# Substitutions in a minibinder against a Rhizobacter calcium-binding protein

The target is a calcium-binding protein from Rhizobacter sp. Root1221.

Target sequence: MSGGDGNDSQLGGAGSDTLDGNAGNDTLDGGAGNDSLDGGAGNDTYVFGRGSGSDRIFSNDTTVGKLDVVQLGAGIVPADIQLLRASDSLFLTILGTADRLEVYGFFSSDVTSGYRIEQIRFADGTTWDLATIKARALDATDRDDSLT

Starting binder: DKKITADIDEFSHKGHHYTTFEPYDEGRILMFMRFDKNANLLDEVVNNSLSKIVKKKFRKIAKKAVKKIKKTGNIKKVLKKAFKGFKKVIKKYI

In silico complex, binder last:
Amino acid sequence: MSGGDGNDSQLGGAGSDTLDGNAGNDTLDGGAGNDSLDGGAGNDTYVFGRGSGSDRIFSNDTTVGKLDVVQLGAGIVPADIQLLRASDSLFLTILGTADRLEVYGFFSSDVTSGYRIEQIRFADGTTWDLATIKARALDATDRDDSLT
Amino acid sequence: DKKITADIDEFSHKGHHYTTFEPYDEGRILMFMRFDKNANLLDEVVNNSLSKIVKKKFRKIAKKAVKKIKKTGNIKKVLKKAFKGFKKVIKKYI
């Protein structure tokens, strides 16, 4: 699916979907299945929760001052979430499930690239900022010593 | 009985093709490896919550798998076989 240049809301439904918000402040929800999500330029919201499956965000948004957000579904609390750095990507999993989200390239350029996501928001209003996301993901990671 | 699964997934992005191996346990990614189309290992990560013994055994299995992948070019088949080894370690030590 592809949104036009405007503030779009997209829902992929079941199956493996590709969603592209293009320019504008978009909300992308891949639904069930293994989905590929690109919010494009602007301030975008990626919906993820129980039943979402294995999704990937492929978004290099170089907009200055952008605010790209992962919005978690109802009933998900911080204790349910594992973050992990791997292959310069951020992985977010929901413990007890098979649901996981890759933010491709999140750690590129020491978390200064357009691939970064600025916030993870919980339904109860709890928000993890960029520093919290980075710290939690790196704390969980034991990389091969030959790469450091 | 503990459910131990692995995703072996292929995707393409900007003309690059990747194969990813992610054994996980109830939403916890235990290990990660990613290969390009030429069977080069791009990254290997082991979850820091695992014991030193488990990490060492995982890395040994991964090293053997990477060597065989480079020799044969058959990423998915070698990873499926390597997963049997990871499962044995998890069942014995976790």

All structures and binding effects described here are computed, not measured.

## Arg28→Glu + Arg34→Thr + Lys55→Arg

On binder strand 3, Arg28 grazes target Gln82 and Leu95, while Arg34 forms a salt bridge with target Glu102 near the like-charged Arg56. Lys55, on binder helix 1, pairs with target Asp142. If these substitutions are made, predicted binding is much poorer. No reliable complex emerges. Losing the Glu102 bridge may contribute, but the three effects cannot be separated.

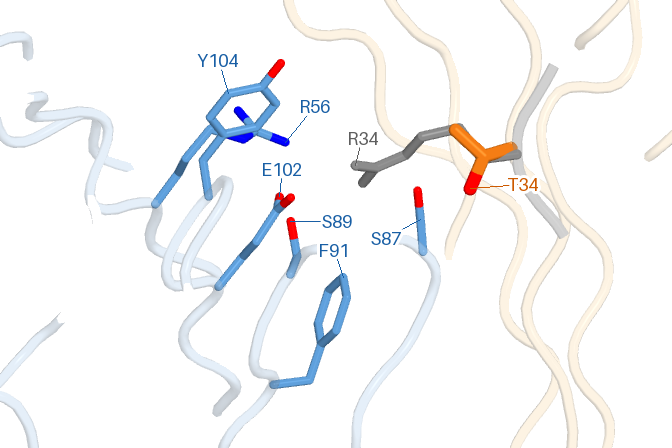
Arg34→Thr is shown with the old side chain gray, the new one orange, and target residues, including Arg56 and Glu102, blue. Here and below, any dashes link polar atoms that lie close in one sampled model; some don't hold up in repeat predictions, and the text doesn't count them.

## Phe11→Ser + Phe32→Leu + Asn47→Gln

Phe11, on binder strand 1, rests against target Arg56, Phe58 and Tyr104. Binder Phe32, on strand 3, covers target Ala86, Ser87 and Phe91, and binder Asn47, on strand 4, skims target Gln82 and Ala140. The predicted effect is that binding gets weaker. Ser11 hydrogen-bonds to target Arg56, Leu32 meets target Leu84, Ala86 and Phe91, and Gln47 remains peripheral. Removing two aromatic rings plausibly costs buried surface.

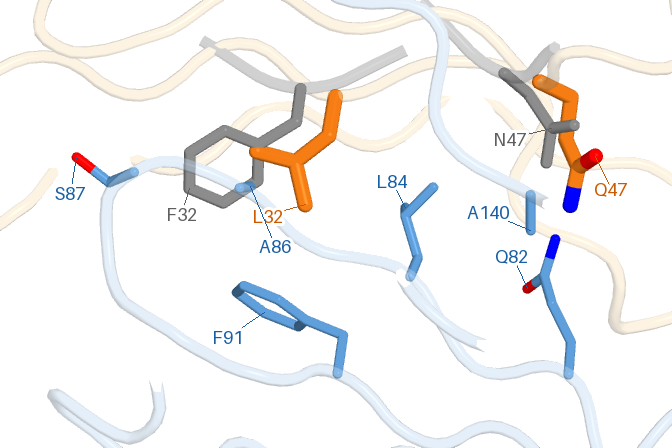
Phe32→Leu + Asn47→Gln is shown with target Gln82, Leu84, Ala86, Phe91 and Ala140.

## Phe11→Tyr

This substitution adds a hydroxyl to the binder ring that lies against target Arg56, Phe58 and Tyr104. Against the target, it is predicted to make for a much worse binder. The mutant cannot be placed with confidence, perhaps because the site cannot accommodate the hydroxyl or satisfy it with a hydrogen bond.

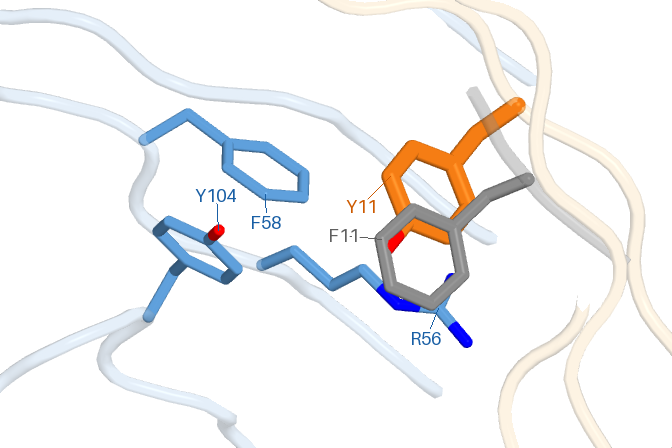
Phe11→Tyr is shown with target Arg56, Phe58 and Tyr104.

## Lys55→Tyr

The binder's helical Lys55 lies along target Asp142 and pairs with its charge. If tyrosine replaces it, binding is expected to be far poorer. No dependable binding mode is found. A rigid, neutral ring cannot keep the salt bridge and may fit badly where a flexible chain lay.

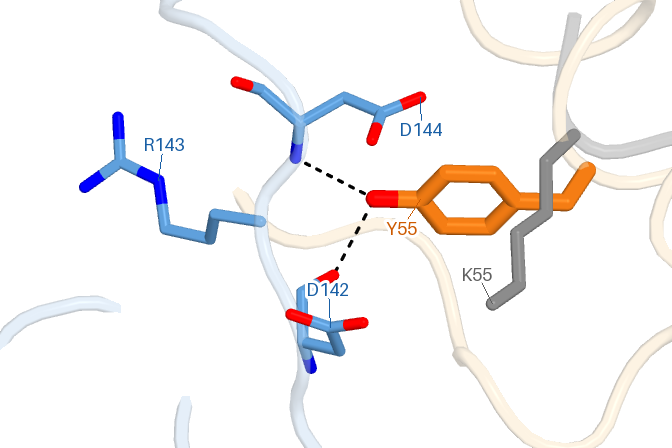
Lys55→Tyr is shown with target Asp142, Arg143 and Asp144.

## Tyr24→Asn

Tyr24, on binder strand 2, leans on target Ala98. The computed effect of asparagine here is that binding gets weaker. Asn24 makes no lasting contact, probably because it is too short. Farther away, binder Asp9 trades its salt bridge with target Arg56 for a hydrogen bond to target Ser54.

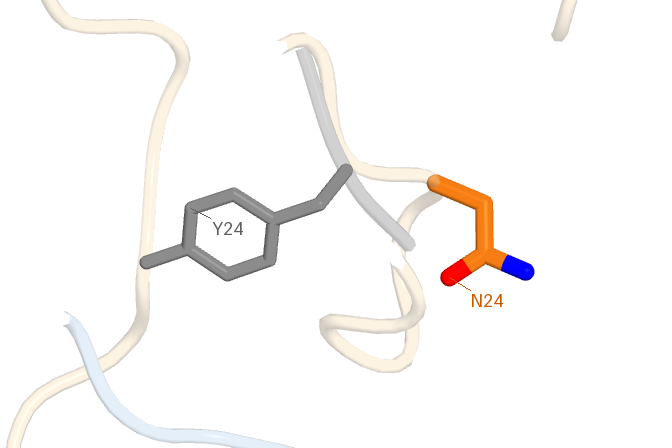
Tyr24→Asn is shown with the old binder laid onto the new pose and no target residue near enough to draw.

## His13→Trp + Ile29→Tyr + Asn47→Val

His13, on binder strand 1, contacts target Phe58 and Tyr104. Binder Ile29, on strand 3, nestles against target Leu84, Phe91 and Thr93, its backbone bonding to target Gln82; binder Asn47 makes only glancing contact. Together the substitutions make for a far worse predicted binder. No credible complex results. The larger rings may crowd occupied sites, though neither is tested alone.

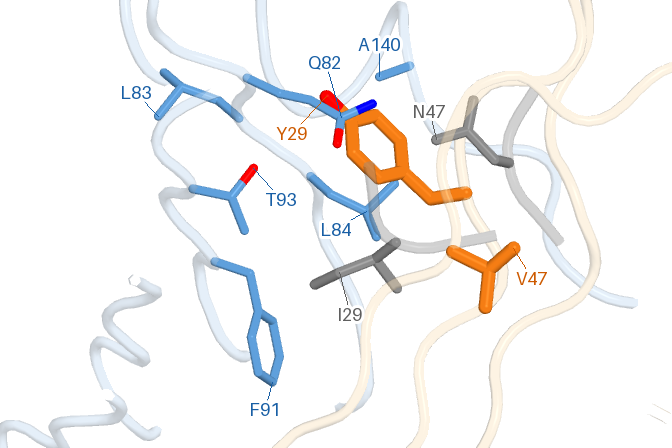
Ile29→Tyr + Asn47→Val is laid onto the earlier pose, beside target Gln82, Leu84, Phe91, Thr93 and Ala140.

## Glu26→Asp

Glu26, in a binder loop, shares a backbone hydrogen bond with target Gly96. If it is shortened to aspartate, predicted binding is much poorer. The binder's placement becomes uncertain. A backbone contact does not explain this, although aspartate may favor another loop shape.

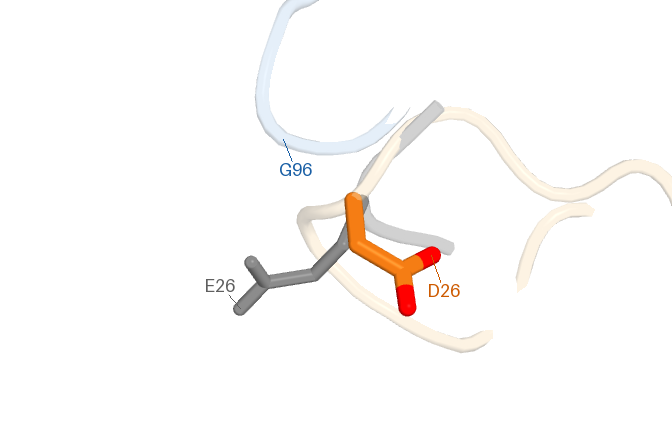
Glu26→Asp is shown with target Gly96.

## Phe11→Leu

Leucine keeps binder position 11 hydrophobic but removes the ring facing target Arg56, Phe58 and Tyr104. The expected effect is that binding gets far weaker. No convincing pose remains. Together with the tyrosine result, this suggests a preference for a flat, unsubstituted ring. Why the serine-containing mutant suffers less is unclear; its hydrogen bond or its other substitutions may compensate.

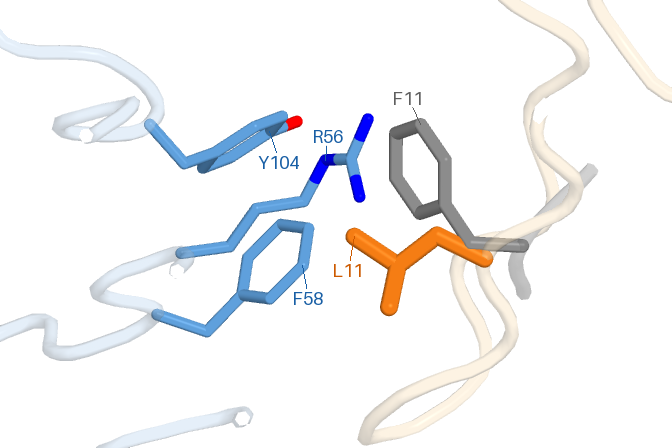
Phe11→Leu is shown with target Arg56, Phe58 and Tyr104.

## Asn47→Phe

Asn47, on binder strand 4, only brushes target Gln82 and Ala140. Against the target, phenylalanine here is computed to make for a much worse binder. The ring reaches target Leu84, but binder His13 and Tyr18 both lose contact with target Tyr104. The added bulk may shift the binder, buying a local contact at the cost of distant ones.

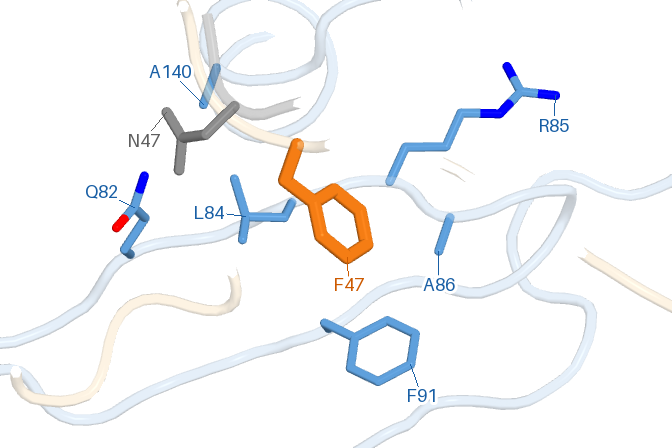
Asn47→Phe is shown with target Gln82, Leu84, Phe91 and Ala140.

## Glu44→Phe

Glu44, on binder strand 4, makes a backbone hydrogen bond with target Asp144, and their negative charges lie close together. If phenylalanine is substituted, binding is predicted to be better, and this mutant replaces the starting design as the running best. Phe44 keeps the backbone bond and lies against target Asp144 and Leu147, while binder Leu41 gains contact with target Thr148. Relief of repulsion and added packing probably both help.

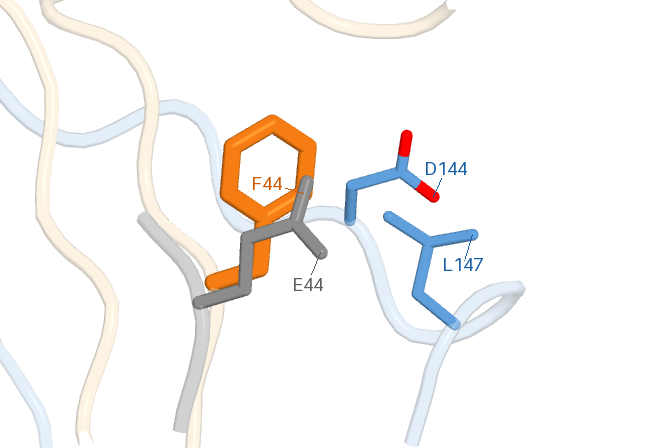
Glu44→Phe is shown with target Asp144 and Leu147.

## Lys14→Glu

In the running best, the binder's loop residue Lys14 scarcely reaches target Tyr115. The predicted effect of reversing its charge is that binding gets neither stronger nor weaker, so lysine stays. Glu14 hydrogen-bonds to Tyr115, but that bond may do little more than replace one with water.

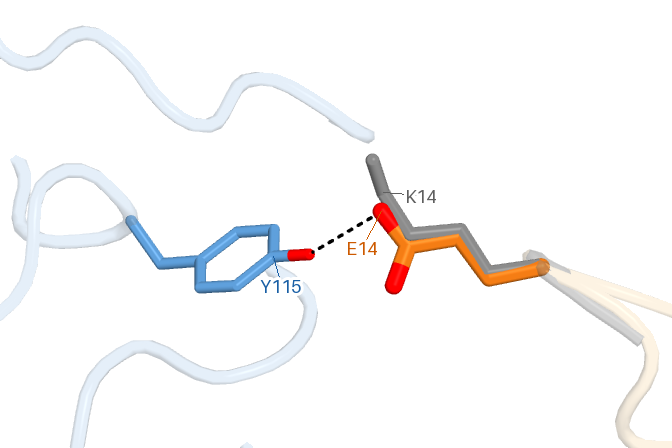
Lys14→Glu is shown with target Tyr115.

## Phe44→His

Binder Phe44 covers target Asp144 and Leu147. Histidine here makes for an essentially unchanged binder in the prediction, and phenylalanine is retained. His44 preserves the packing and backbone bond and adds a hydrogen bond to Asp144. The position seems to accept either a polar or a nonpolar ring in place of the negative charge.

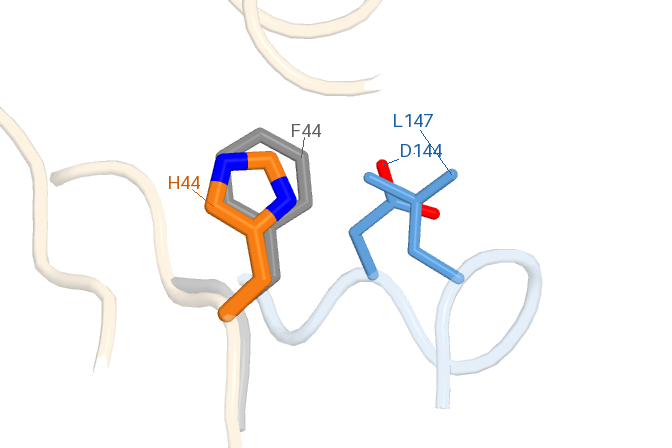
Phe44→His is shown with target Asp144 and Leu147.

## Phe32→Tyr

Phe32, on binder strand 3, sits over target Ala86, Ser87 and Phe91. If a hydroxyl is added, binding is expected to be poorer. Tyr32 keeps Ala86 and Phe91 but loses Ser87, and binder Tyr18 loses its hydrogen bond to target Tyr104. This largely nonpolar patch may suit the size and polarity of phenylalanine better.

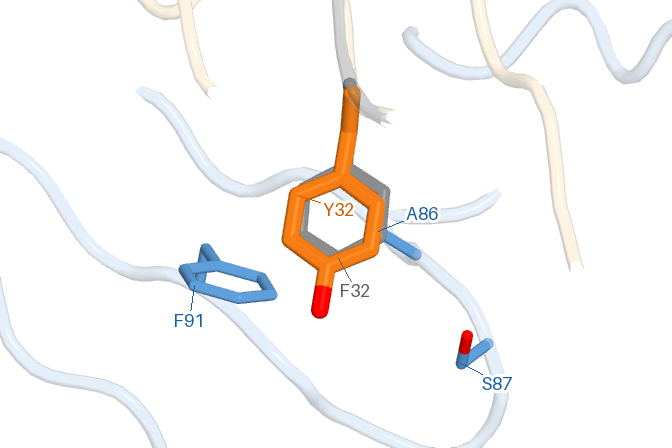
Phe32→Tyr is shown with target Ala86, Ser87 and Phe91.

## Val46→Gln

Val46, on binder strand 4, pairs backbone to backbone with target Asp142. The modelled effect of glutamine is that binding gets stronger, and it joins Phe44 in the running best. Gln46 makes the same backbone bond, while binder Lys55 regains packing against Asp142 and binder Arg59 loses its salt bridge to it. These contacts do not clearly explain the gain.

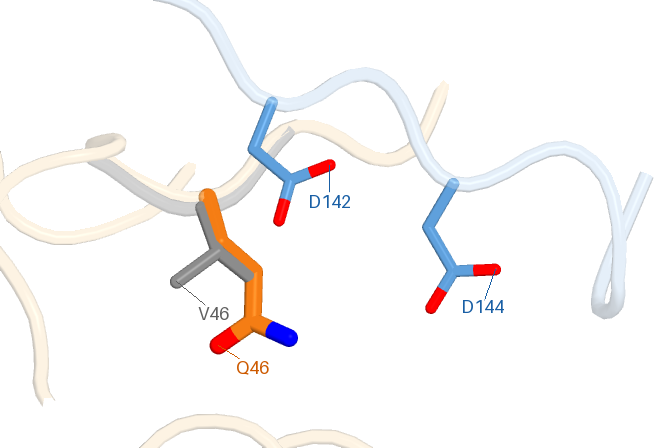
Val46→Gln is shown with target Asp142 and Asp144.

## Glu26→Asp, with Phe44 and Gln46 present

The binder's loop residue Glu26 still bonds through its backbone to target Gly96. Against the target, aspartate again makes for a far worse predicted binder. No trustworthy complex appears, which suggests that the gains on strand 4 cannot offset a disturbance in this loop.

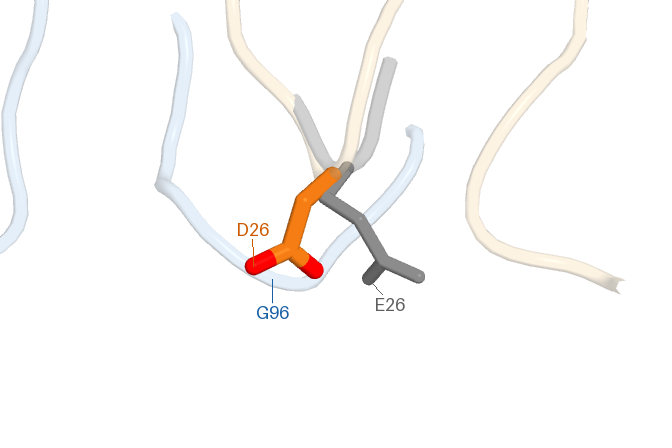
Glu26→Asp is shown beside target Gly96.

## Tyr24→Glu + Gln46→Phe + Ile69→Ala

Binder Tyr24 touches target Ala98, binder Gln46 pairs with the backbone of target Asp142, and Ile69, on binder helix 1, has no persistent target contact. If all three are replaced, computed binding is much poorer. Glu24 only grazes target Thr97, while Phe46 keeps the backbone bond and meets target Asp144. Hydrogen bonds to target Tyr104 and Thr97 disappear. Losing the Tyr24 ring may hurt, as with asparagine, and Ala69 may loosen the fold, but no cause is isolated.

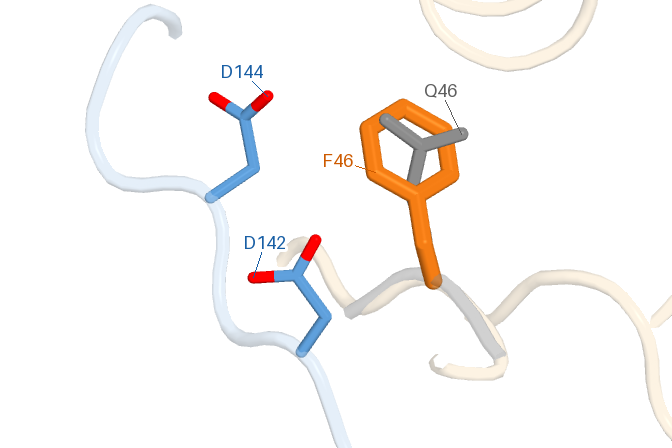
Gln46→Phe is shown with target Asp142 and Asp144.

## Asp1→Glu + Glu22→Phe + Pro23→Val

Glu22, on binder strand 2, lies against target Arg100 in a salt bridge. The binder's adjacent Pro23 and terminal Asp1 make no stable target contact. The predicted effect is that binding gets stronger, and all three substitutions are carried forward. Phe22 rests on target Phe91 and Arg100, and that arginine gains a salt bridge with binder Asp7 and a hydrogen bond with binder Tyr24. Contacts with target Thr97 and Ala98 lapse, as does a hydrogen bond to target Tyr104. The ring plausibly adds packing while other residues satisfy the charge, and valine generally suits a strand better than proline, but the credit belongs to the set.

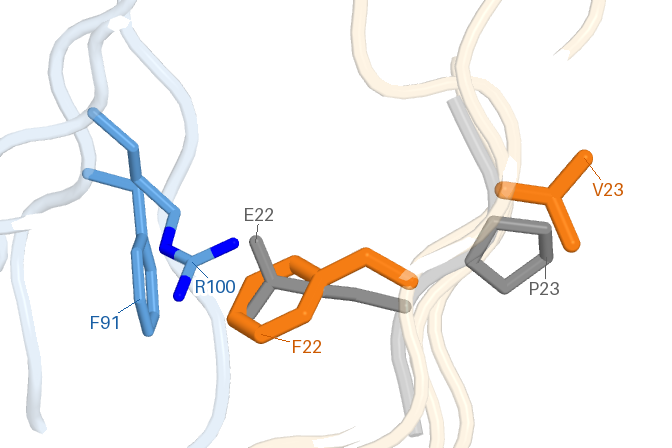
Glu22→Phe + Pro23→Val is shown with target Phe91 and Arg100.

## Asp1→Glu + Glu22→Phe + Pro23→Val + Glu44→Phe + Val46→Gln

The best design overall carries these five substitutions. It is predicted to bind far better than the starting design, with a confidently modelled interface.

Final binder: EKKITADIDEFSHKGHHYTTFFVYDEGRILMFMRFDKNANLLDFVQNNSLSKIVKKKFRKIAKKAVKKIKKTGNIKKVLKKAFKGFKKVIKKYI

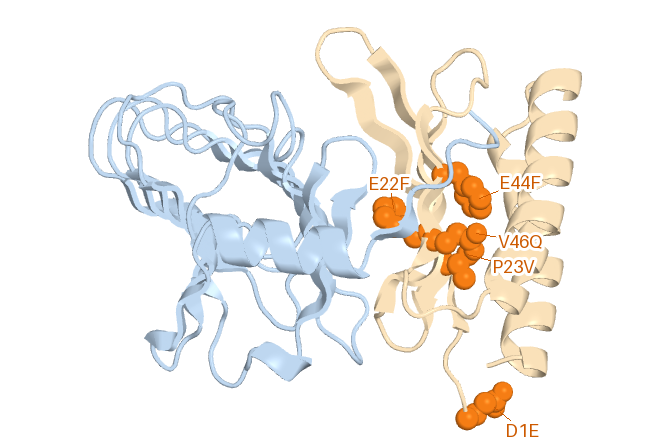
The final complex is shown with the target pale blue, the binder pale orange, and side chains that differ from the start as orange spheres.

## What this target wants from a binder

The predictions favor a binder sheet with closely fitted nonpolar side chains: Phe11 against target Arg56, Phe58 and Tyr104, and binder Ile29 and Phe32 around target Phe91. Binder Phe22, favored in the company of Glu1 and Val23, extends that patch to target Arg100.

Along strand 4, they favor backbone pairing with target Asp142 and Asp144, with phenylalanine or histidine over glutamate at binder position 44 and glutamine over valine at 46. The modelled interface also pairs binder Asp7, Asp9 and Asp43 with target arginines, and binder Arg34 and Lys55 with target carboxylates. Binder position 14 tolerates either charge.

In the binder, the predictions disfavor phenylalanine at 47, tyrosine at 55 and asparagine at 24. They also warn against assuming that similar residues are interchangeable: tyrosine or leucine at 11, tyrosine at 32 and aspartate at 26 all weaken computed binding.